# Nanobody designs against V-type proton ATPase subunit E

Target, V-type proton ATPase subunit E from Bacillota: MLDEKMKLEEYFKEEIQRVSDIQISGIEREIEQIRKKTIASLEQSAQTEAGMLRETELREMQSEHAIALSRLHEDTNRKLMAKRKELNEAVFDEVKQRMLAYCESEAYKTMLLDKLDKLAEHAQEHAVLHMAKKDERYLKMLCERYGHGCVGEVDTSISIGGFLLACEDSGIVIDETFDTAIEEQRSWFYTNSGLFIK

Starting nanobody, numbered sequentially along the chain: QVQLQESGGGSVQAGGSLTLSCAASGYTDSIKVMGWFRQAPGKENEGVAAIYFSGGITTYADSVKGRFTISRDNAKDTVYLRMNSLKPEDTAIYYCASGRRRGSLFKDYDYWGQGTQVTVSS

The two are predicted to dock like this:
């Protein structure tokens, strides 16, 4: 998180500074050209007319500079937001892959049993245990261990692992899925990472 | 950070039907549950129906079970409450709420709508 924030800030600062320096140099050369023309006009004609032309050109140039900076700022912000989204997606894809790999381990089976045993201390009657299709082989074992009329279902909304234990009659849902755990971390990161600055 | 907008309220005669909708906007990816609550004049706020997004798990208050149906449009971050066989005692301000909690589906909601009036005349 700190590395992502510092990388994003540094990228933003560097890009804005580079383009701003080029624009300022161009504007400075242009202003000098106008100044020379104004001075020549003053040598040959009334100061009022030369002064009006100079002020008009300066105001136009200042407006053009402000528009250019605004466009650069917006473009830079858009690129930073896109890169930040890309990096965030990559991080959570890696977490997902590690969780999927964990689901193939013997530790995963032990974790499922431990969580279920803890829930069985306050068992719900006629609960439905939901698991991903890849975990279908655990449904019967876990439901028999839980008891109390528990039945298992494959749930296509679960893609990573864990289980969801539900009792509609009592309005209780116990969501121990990895899918929810990742989304909770993503939501926390979105809230605390400054994504709202867009 | 999440805003909820109810619609579909109104007046209907007893035995009639209404469908309420609740559209969520803002950071809706964080929503795990949405529910409908109601408060009748002089009564406490009560849970009516809730839907947990994973698995489509629903629950209903006993007073509306069999008459009301909660459903979700996954593509639009919108939930609906179809209310059939309406009774005068269903008259209330109906509120939509959203949350991220696990456990009881009628508790710990984070965001609330402004409410929509449902009136059932005898």
């Amino acid at each position: 998180m700190l590395d992502e924030k510092m990388k994003l800030e540094e990228y933003f600062k560097e890009e804005i500074q580079r383009v701003s320096d080029i624009q300022i140099s161009g504007i400075e050369r242009e202003i000098e050209q106008i100044r020379k023309k104004t001075i020549a006009s003053l040598e040959q004609s009334a100061q009022t007319e030369a002064g009006m032309l100079r002020e008009t050109e300066l105001r136009e140039m200042q407006s053009e500079h402000a528009i250019a900076l605004s466009r650069l700022h917006e473009d830079t912000n858009r690129k930073l937001m896109a890169k930040r989204k890309e990096l965030n997606e990559a991080v959570f894809d890696e977490v997902k892959q590690r969780m999927l790999a964990y689901c193939e381990s013997e530790a995963y089976k032990t974790m499922l049993l431990d969580k279920l045993d803890k829930l069985a201390e306050h068992a719900q009657e006629h609960a439905v245990l939901h698991m991903a299709k890849k975990d279908e082989r655990y449904l019967k074992m876990l439901c028999e261990r839980y008891g109390h009329g528990c039945v298992g279902e494959v749930d296509t909304s679960i893609s990573i692992g864990g289980f969801l234990l539900a009792c509609e009659d009592s309005g209780i849902v116990i969501d121990e899925t990895f899918d929810t755990a990742i989304e909770e971390q993503r939501s926390w990161f979105y809230t605390n990472s400054g994504l709202f600055i867009k | 950070q999440v805003q909820l907008q109810e619609s579909g309220g109104g007046s209907v005669q007893a035995g009639g039907s209404l469908t309420l909708s609740c559209a969520a906007s803002g950071y809706t990816d964080s929503i795990k549950v949405m529910g409908w609550f109601r408060q009748a004049p002089g009564k406490e706020n009560e849970g009516v129906a809730a839907i947990y997004f994973s698995g489509g798990i629903t629950t209903y208050a006993d007073s509306v079970k069999g008459r009301f149906t909660i459903s979700r449009d996954n593509a639009k971050d919108t939930v609906y409450l179809r209310m059939n066989s309406l009774k005068p005692e269903d008259t209330a301000i109906y509120y939509c709420a959203s949350g991220r909690r696990r456990g009881s589906l009628f508790k710990d909601y984070d965001y609330w709508g402004q409410g929509t009036q449902v009136t059932v005349s005898s």

All structures, and all verdicts on whether a mutation helped, hurt or left binding alone, came from computation rather than measurement.

## CDR3 beside target residues 171–173

The first design carried S104V in the nanobody's CDR3, where the serine only grazed the target's G171 and I172. Computed binding went down sharply, and the variant could not be placed on the target with confidence. With no reliable structure the cause was uncertain, but a branched, nonpolar side chain may have disturbed a loop shape that the small, polar serine allowed.

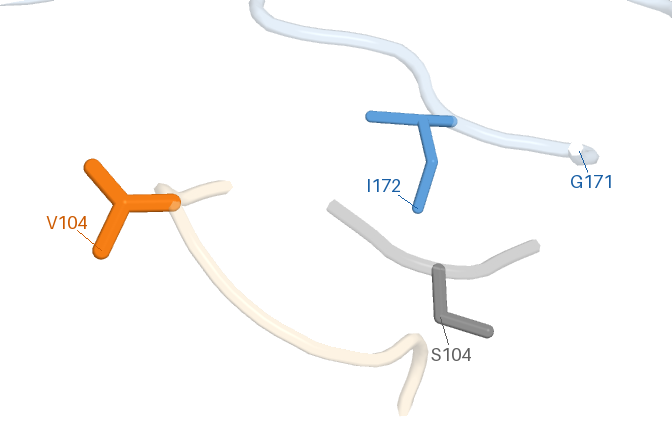
S104V laid onto the earlier design's pose near target G171 and I172, with the old side chain in gray, the new one in orange and target residues in blue. In every panel, a dashed line is a polar contact in that particular model; some don't hold up in repeat predictions, and the text doesn't count them.

Next came L105T, again on the starting nanobody. The leucine rested against target G171 and V173, and its backbone was hydrogen-bonded to that of G171. The predicted effect was strongly negative, and no trustworthy binding arrangement emerged. Threonine is shorter and more polar, so it probably could not cover the nonpolar patch that leucine fitted.

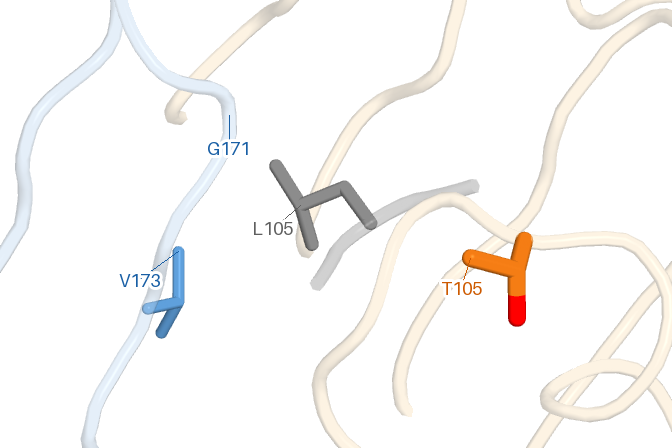
L105T superimposed on the earlier design's pose, with target G171 and V173.

## CDR2 on the target's strands

I57Y replaced a CDR2 isoleucine that lay across the target's L164, A166, E168 and V173. This design was inferior by the score. The tyrosine hydrogen-bonded to target H130 and packed against H130, A166 and E168, but left L164 and V173. Elsewhere, nanobody T59 lost its hydrogen bond to the target's E168 backbone, and nanobody R102 lost both its bond to the D175 backbone and its salt bridge with E184. The ring apparently gained a peripheral contact at the expense of hydrophobic packing and the fit of other residues.

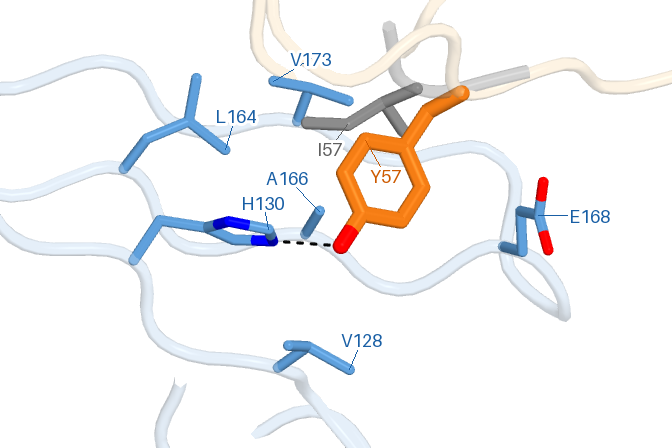
I57Y among target V128, H130, L164, A166, E168 and V173.

## CDR3 position 104

With the starting nanobody still the current lead, S104L put leucine where serine had brushed target G171 and I172. The mutation was predicted to weaken binding severely. As with valine, the complex could not be modelled confidently. Leucine branches farther from the backbone, so the trouble seemed to lie in added bulk or the missing hydroxyl rather than in valine's particular shape.

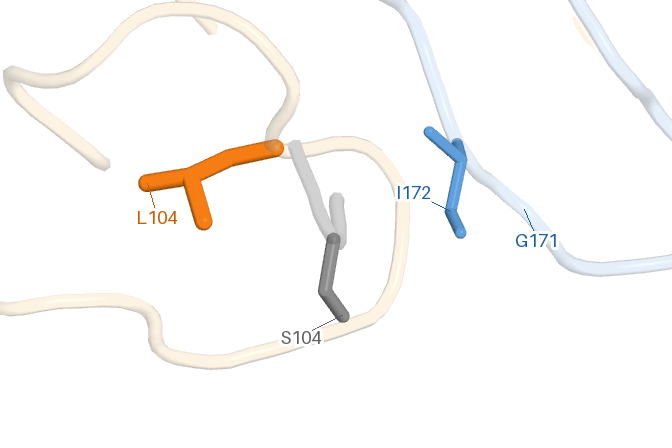
S104L beside target G171 and I172.

## CDR2 position 54, with a CDR1 site

S54L removed a CDR2 serine that hydrogen-bonded to the target's loop residue S157. The modelled interface improved, and this design became the current lead. The leucine packed against target S157 and T177, while nanobody I57 lost its contact with target E168. Filling the space between these target loops was evidently worth more than serine's hydrogen bond, which water could probably have replaced at little cost.

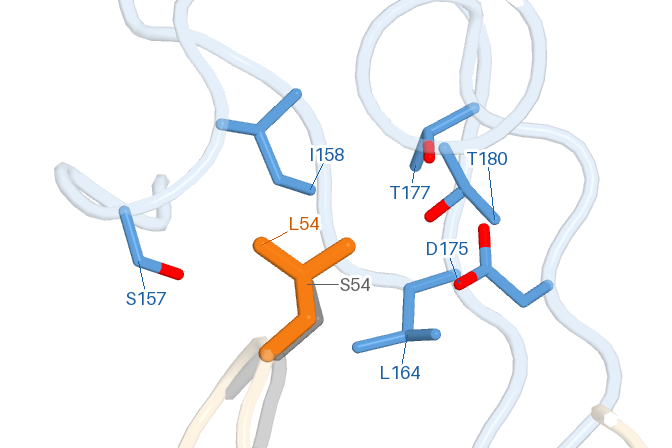
S54L with target S157, I158, L164, D175, T177 and T180.

The following design combined Y27V and L54R. Y27, in CDR1, had no steady contact with the target, whereas L54 sat against target S157 and T177. Computed binding went up, and both mutations were carried forward.

V27 likewise made no lasting contact. R54 formed salt bridges with target D175 and E183, hydrogen-bonded to T180 and the S157 backbone, and packed against I158, L164, T177 and D179. Nanobody I57 lost a contact it had made with target H130 in the previous model. Arginine's long stem and positive tip looked well matched to this partly nonpolar, partly acidic site, although the gain could not be assigned to either mutation alone.

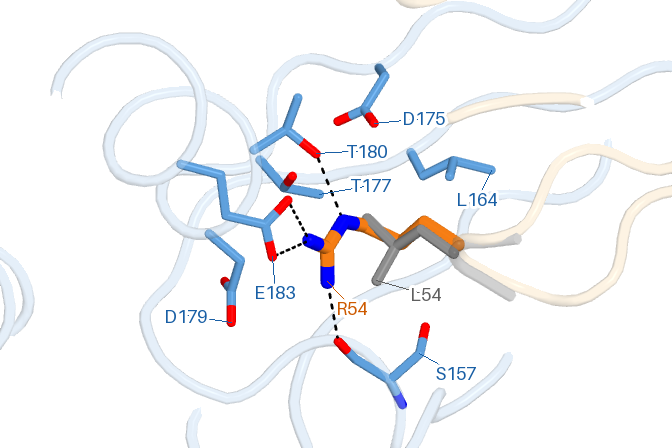
L54R surrounded by target S157, L164, D175, T177, D179, T180 and E183.

## CDR3 positions 102–104

R102L changed a CDR3 arginine that hydrogen-bonded to the target's D175 backbone, packed against D175 and T180, and formed a salt bridge with E184. The predicted effect was roughly neutral, and the current lead kept R102. The leucine made only glancing contact with target V173. However, nanobody R101 took over the backbone bond and packing at D175, and nanobody K32 traded its packing on target E184 for a salt bridge with E183. Nanobody L105 also lost contact with target I172. The other basic residues seemed to compensate for the missing arginine.

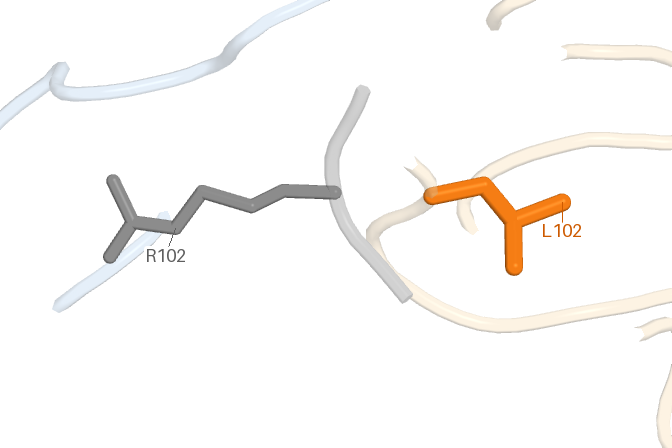
R102L, with the old binder laid onto the new pose and no target residue near enough to be drawn.

G103E added a side chain to a CDR3 glycine that, in the current lead, only just reached target V173. This was predicted to strengthen binding, and the design took over as the current lead. E103 packed against target I174 and made a backbone-to-backbone hydrogen bond with V173, a bond the glycine had also made in the starting model.

Nanobody R101 again replaced R102 at the target's D175 backbone, and K32 moved from target T180 and E184 into a salt bridge with E183. The glutamate formed no salt bridge with the target, so the benefit more plausibly came from its packing and from steadying a flexible loop against the target's strand.

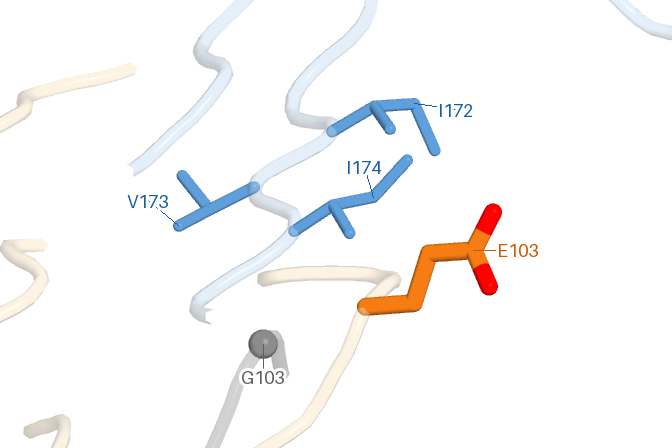
G103E alongside target I172, V173 and I174.

S104A then removed only the hydroxyl of the serine that skimmed target G171 and I172. The modelled interface deteriorated, and serine stayed. The alanine kept a faint contact with G171. Nanobody R101 lost its hold on target D175 and T180, with R102 returning to D175 and K32 to T180. Since even a smaller residue fared poorly, bulk could not be the whole explanation at this position. Serine's hydroxyl may have supported the loop's shape, though the contacts with the target did not show how.

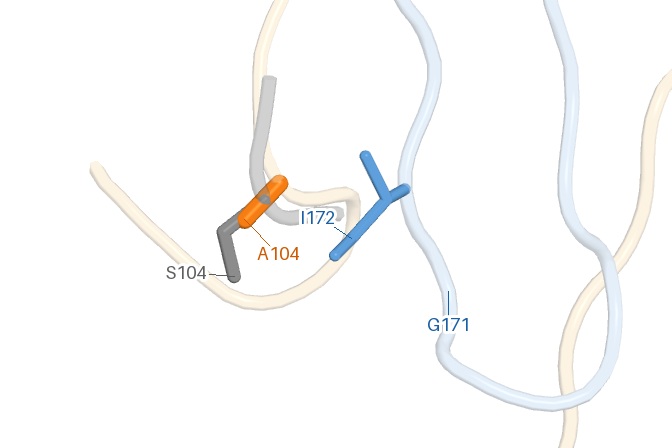
S104A next to target G171 and I172.

## Position 54 and the acidic patch, with CDR3 position 108

R54S and D108Y were introduced together. In the current lead, R54 bridged target D175 and E183, hydrogen-bonded to T177, T180 and the S157 backbone, and packed against I158, L164, T177 and D179. D108, in CDR3, had no consistent target contact. By the score, the pair was far inferior.

S54 merely brushed target L164 and D175, and Y108 made no steady contact. Nanobody K32 lost its salt bridge with target E183, and R101 left D175, while R102 engaged D175 and E184. Losing the arginine's network was a likely cause, but this design could not separate the two mutations.

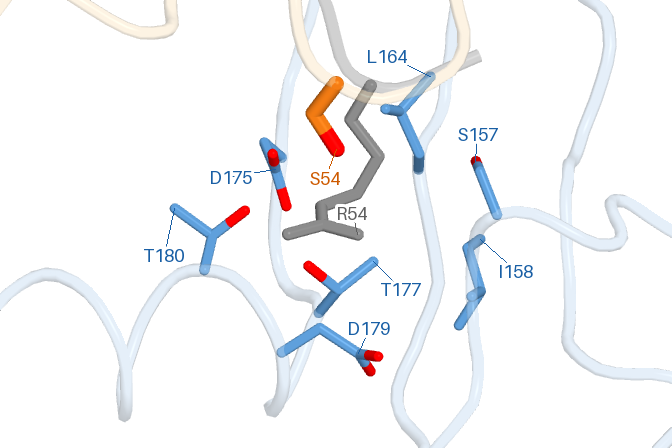
R54S with target S157, I158, L164, D175, T177, D179 and T180.

R54S was also made alone, removing the same salt bridges, hydrogen bonds and packing from the current lead. Computed binding went down, though less steeply than with the pair. The serine lightly touched target S157, L164, D175 and T180, and the salt bridge from nanobody K32 to target E183 again disappeared. This isolated arginine's advantage over serine, presumably one of reach and charge. It also suggested that D108Y had added a cost of its own, which no direct target contact explained.

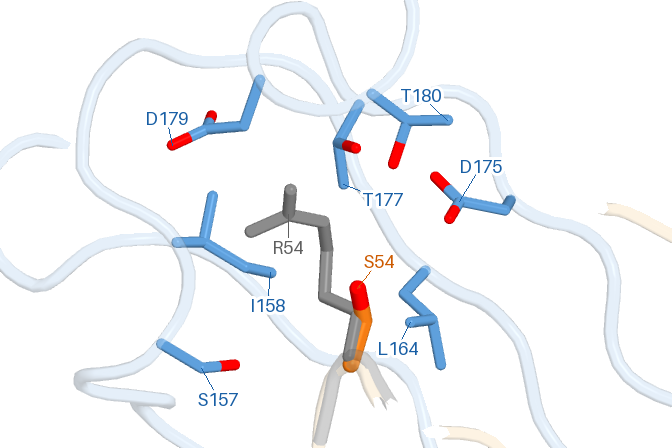
R54S as a single mutation, facing target S157, I158, L164, D175, T177, D179 and T180.

## CDR3 and CDR2 around target V173

L105W enlarged the nanobody leucine that packed on target G171 and V173 and shared a backbone hydrogen bond with G171. The modelled interface deteriorated badly. Tryptophan lay against G171 and I172, without the V173 contact or the backbone bond. Nanobody K32, R54 and R101 also lost polar links to target E183, T177 and D175, respectively, despite new packing by K32 and R102. Taken with the threonine result, this suggested a site that needed a nonpolar side chain of about leucine's size.

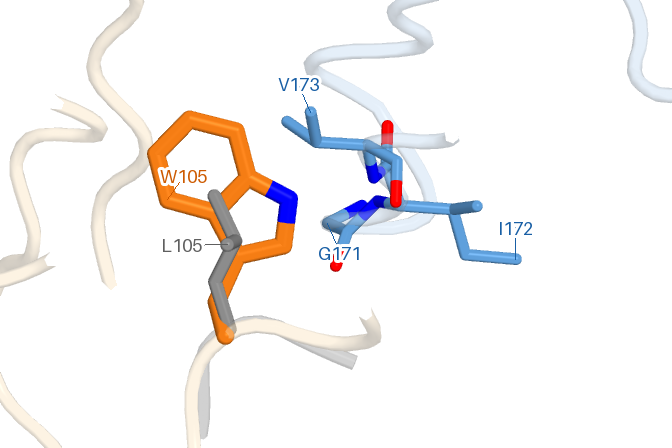
L105W against target G171, I172 and V173.

R102W altered a nanobody arginine that by this point only grazed target V173. The predicted effect was negative. Tryptophan touched V173 just as lightly, so the contacts did not account for the drop. Leucine had been tolerated in an earlier lead, which pointed tentatively to the large ring hindering the loop rather than to the loss of charge.

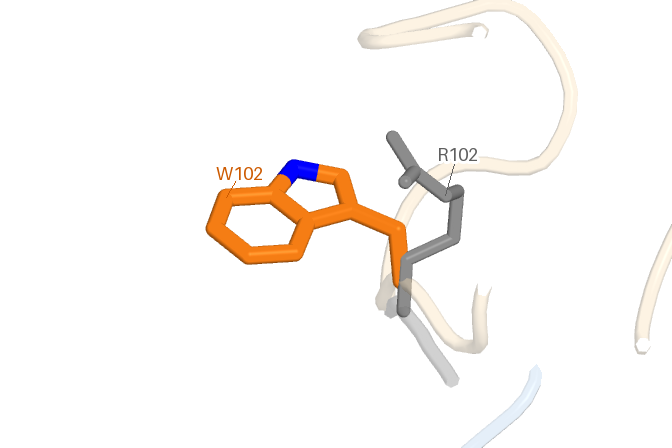
R102W, with no target residue close enough to appear.

Y52F took the hydroxyl from a CDR2 tyrosine that packed against target L164, V173 and D175 and hydrogen-bonded to D175. The mutation was predicted to weaken binding. Phenylalanine preserved the packing and lost only the hydrogen bond, making that bond the likely source of tyrosine's advantage.

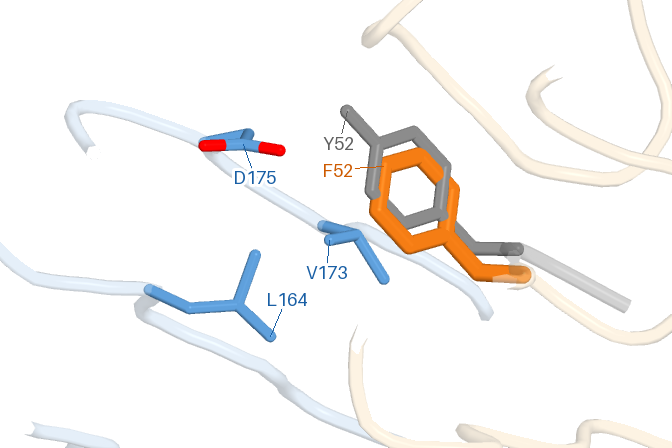
Y52F near target L164, V173 and D175.

E103F replaced the nanobody glutamate that packed on target I174 and paired its backbone with that of V173. Computed binding went down by a large margin. The phenylalanine packed against target G171, I172 and V173, but the backbone bond and the I174 contact were gone. Nanobody R54 lost its contacts with target I158 and T177, and R101 lost its bond to the D175 backbone. The ring seemed to pull the loop out of a position that glutamate had supported.

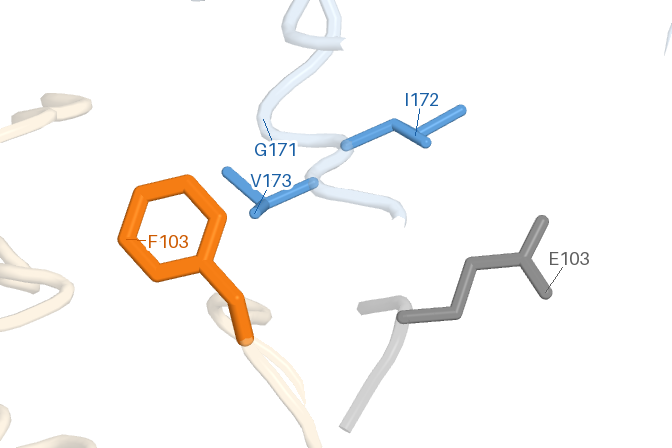
E103F with target G171, I172 and V173, the old binder laid onto the new pose.

## The overall lead and the target's preferences

The best design was the one obtained with G103E, differing from the start by Y27V, S54R and G103E. It was far superior to the starting nanobody by the score, and its interface was predicted with confidence.

Final sequence: QVQLQESGGGSVQAGGSLTLSCAASGVTDSIKVMGWFRQAPGKENEGVAAIYFRGGITTYADSVKGRFTISRDNAKDTVYLRMNSLKPEDTAIYYCASGRRRESLFKDYDYWGQGTQVTVSS

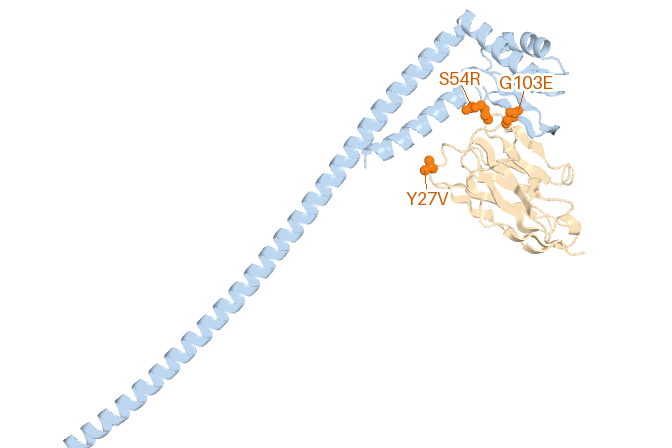
The whole final complex, with the target in pale blue, the nanobody in pale orange and the side chains that differ from the start as orange spheres.

The predictions favored a CDR3 laid along the target's G171–D175 stretch, held by backbone hydrogen bonds from nanobody E103 and L105. Position 103 did best with glutamate, position 104 with small, polar serine, and position 105 with a medium-sized nonpolar leucine. In CDR2, the preferred residues over target L164 and V173 were an aliphatic I57 and a Y52 whose hydroxyl reached target D175. Nanobody G55 and T59 added hydrogen bonds to target S157 and E168, though neither was varied.

The target's acidic D175, E183 and E184 were best met by long, positive side chains, notably nanobody R54, supported in the model by K32 and R101. The predictions argued against shortening R54, removing the hydroxyl of Y52 or S104, putting threonine at 105, or placing aromatic rings at 57, 102, 103 or 105.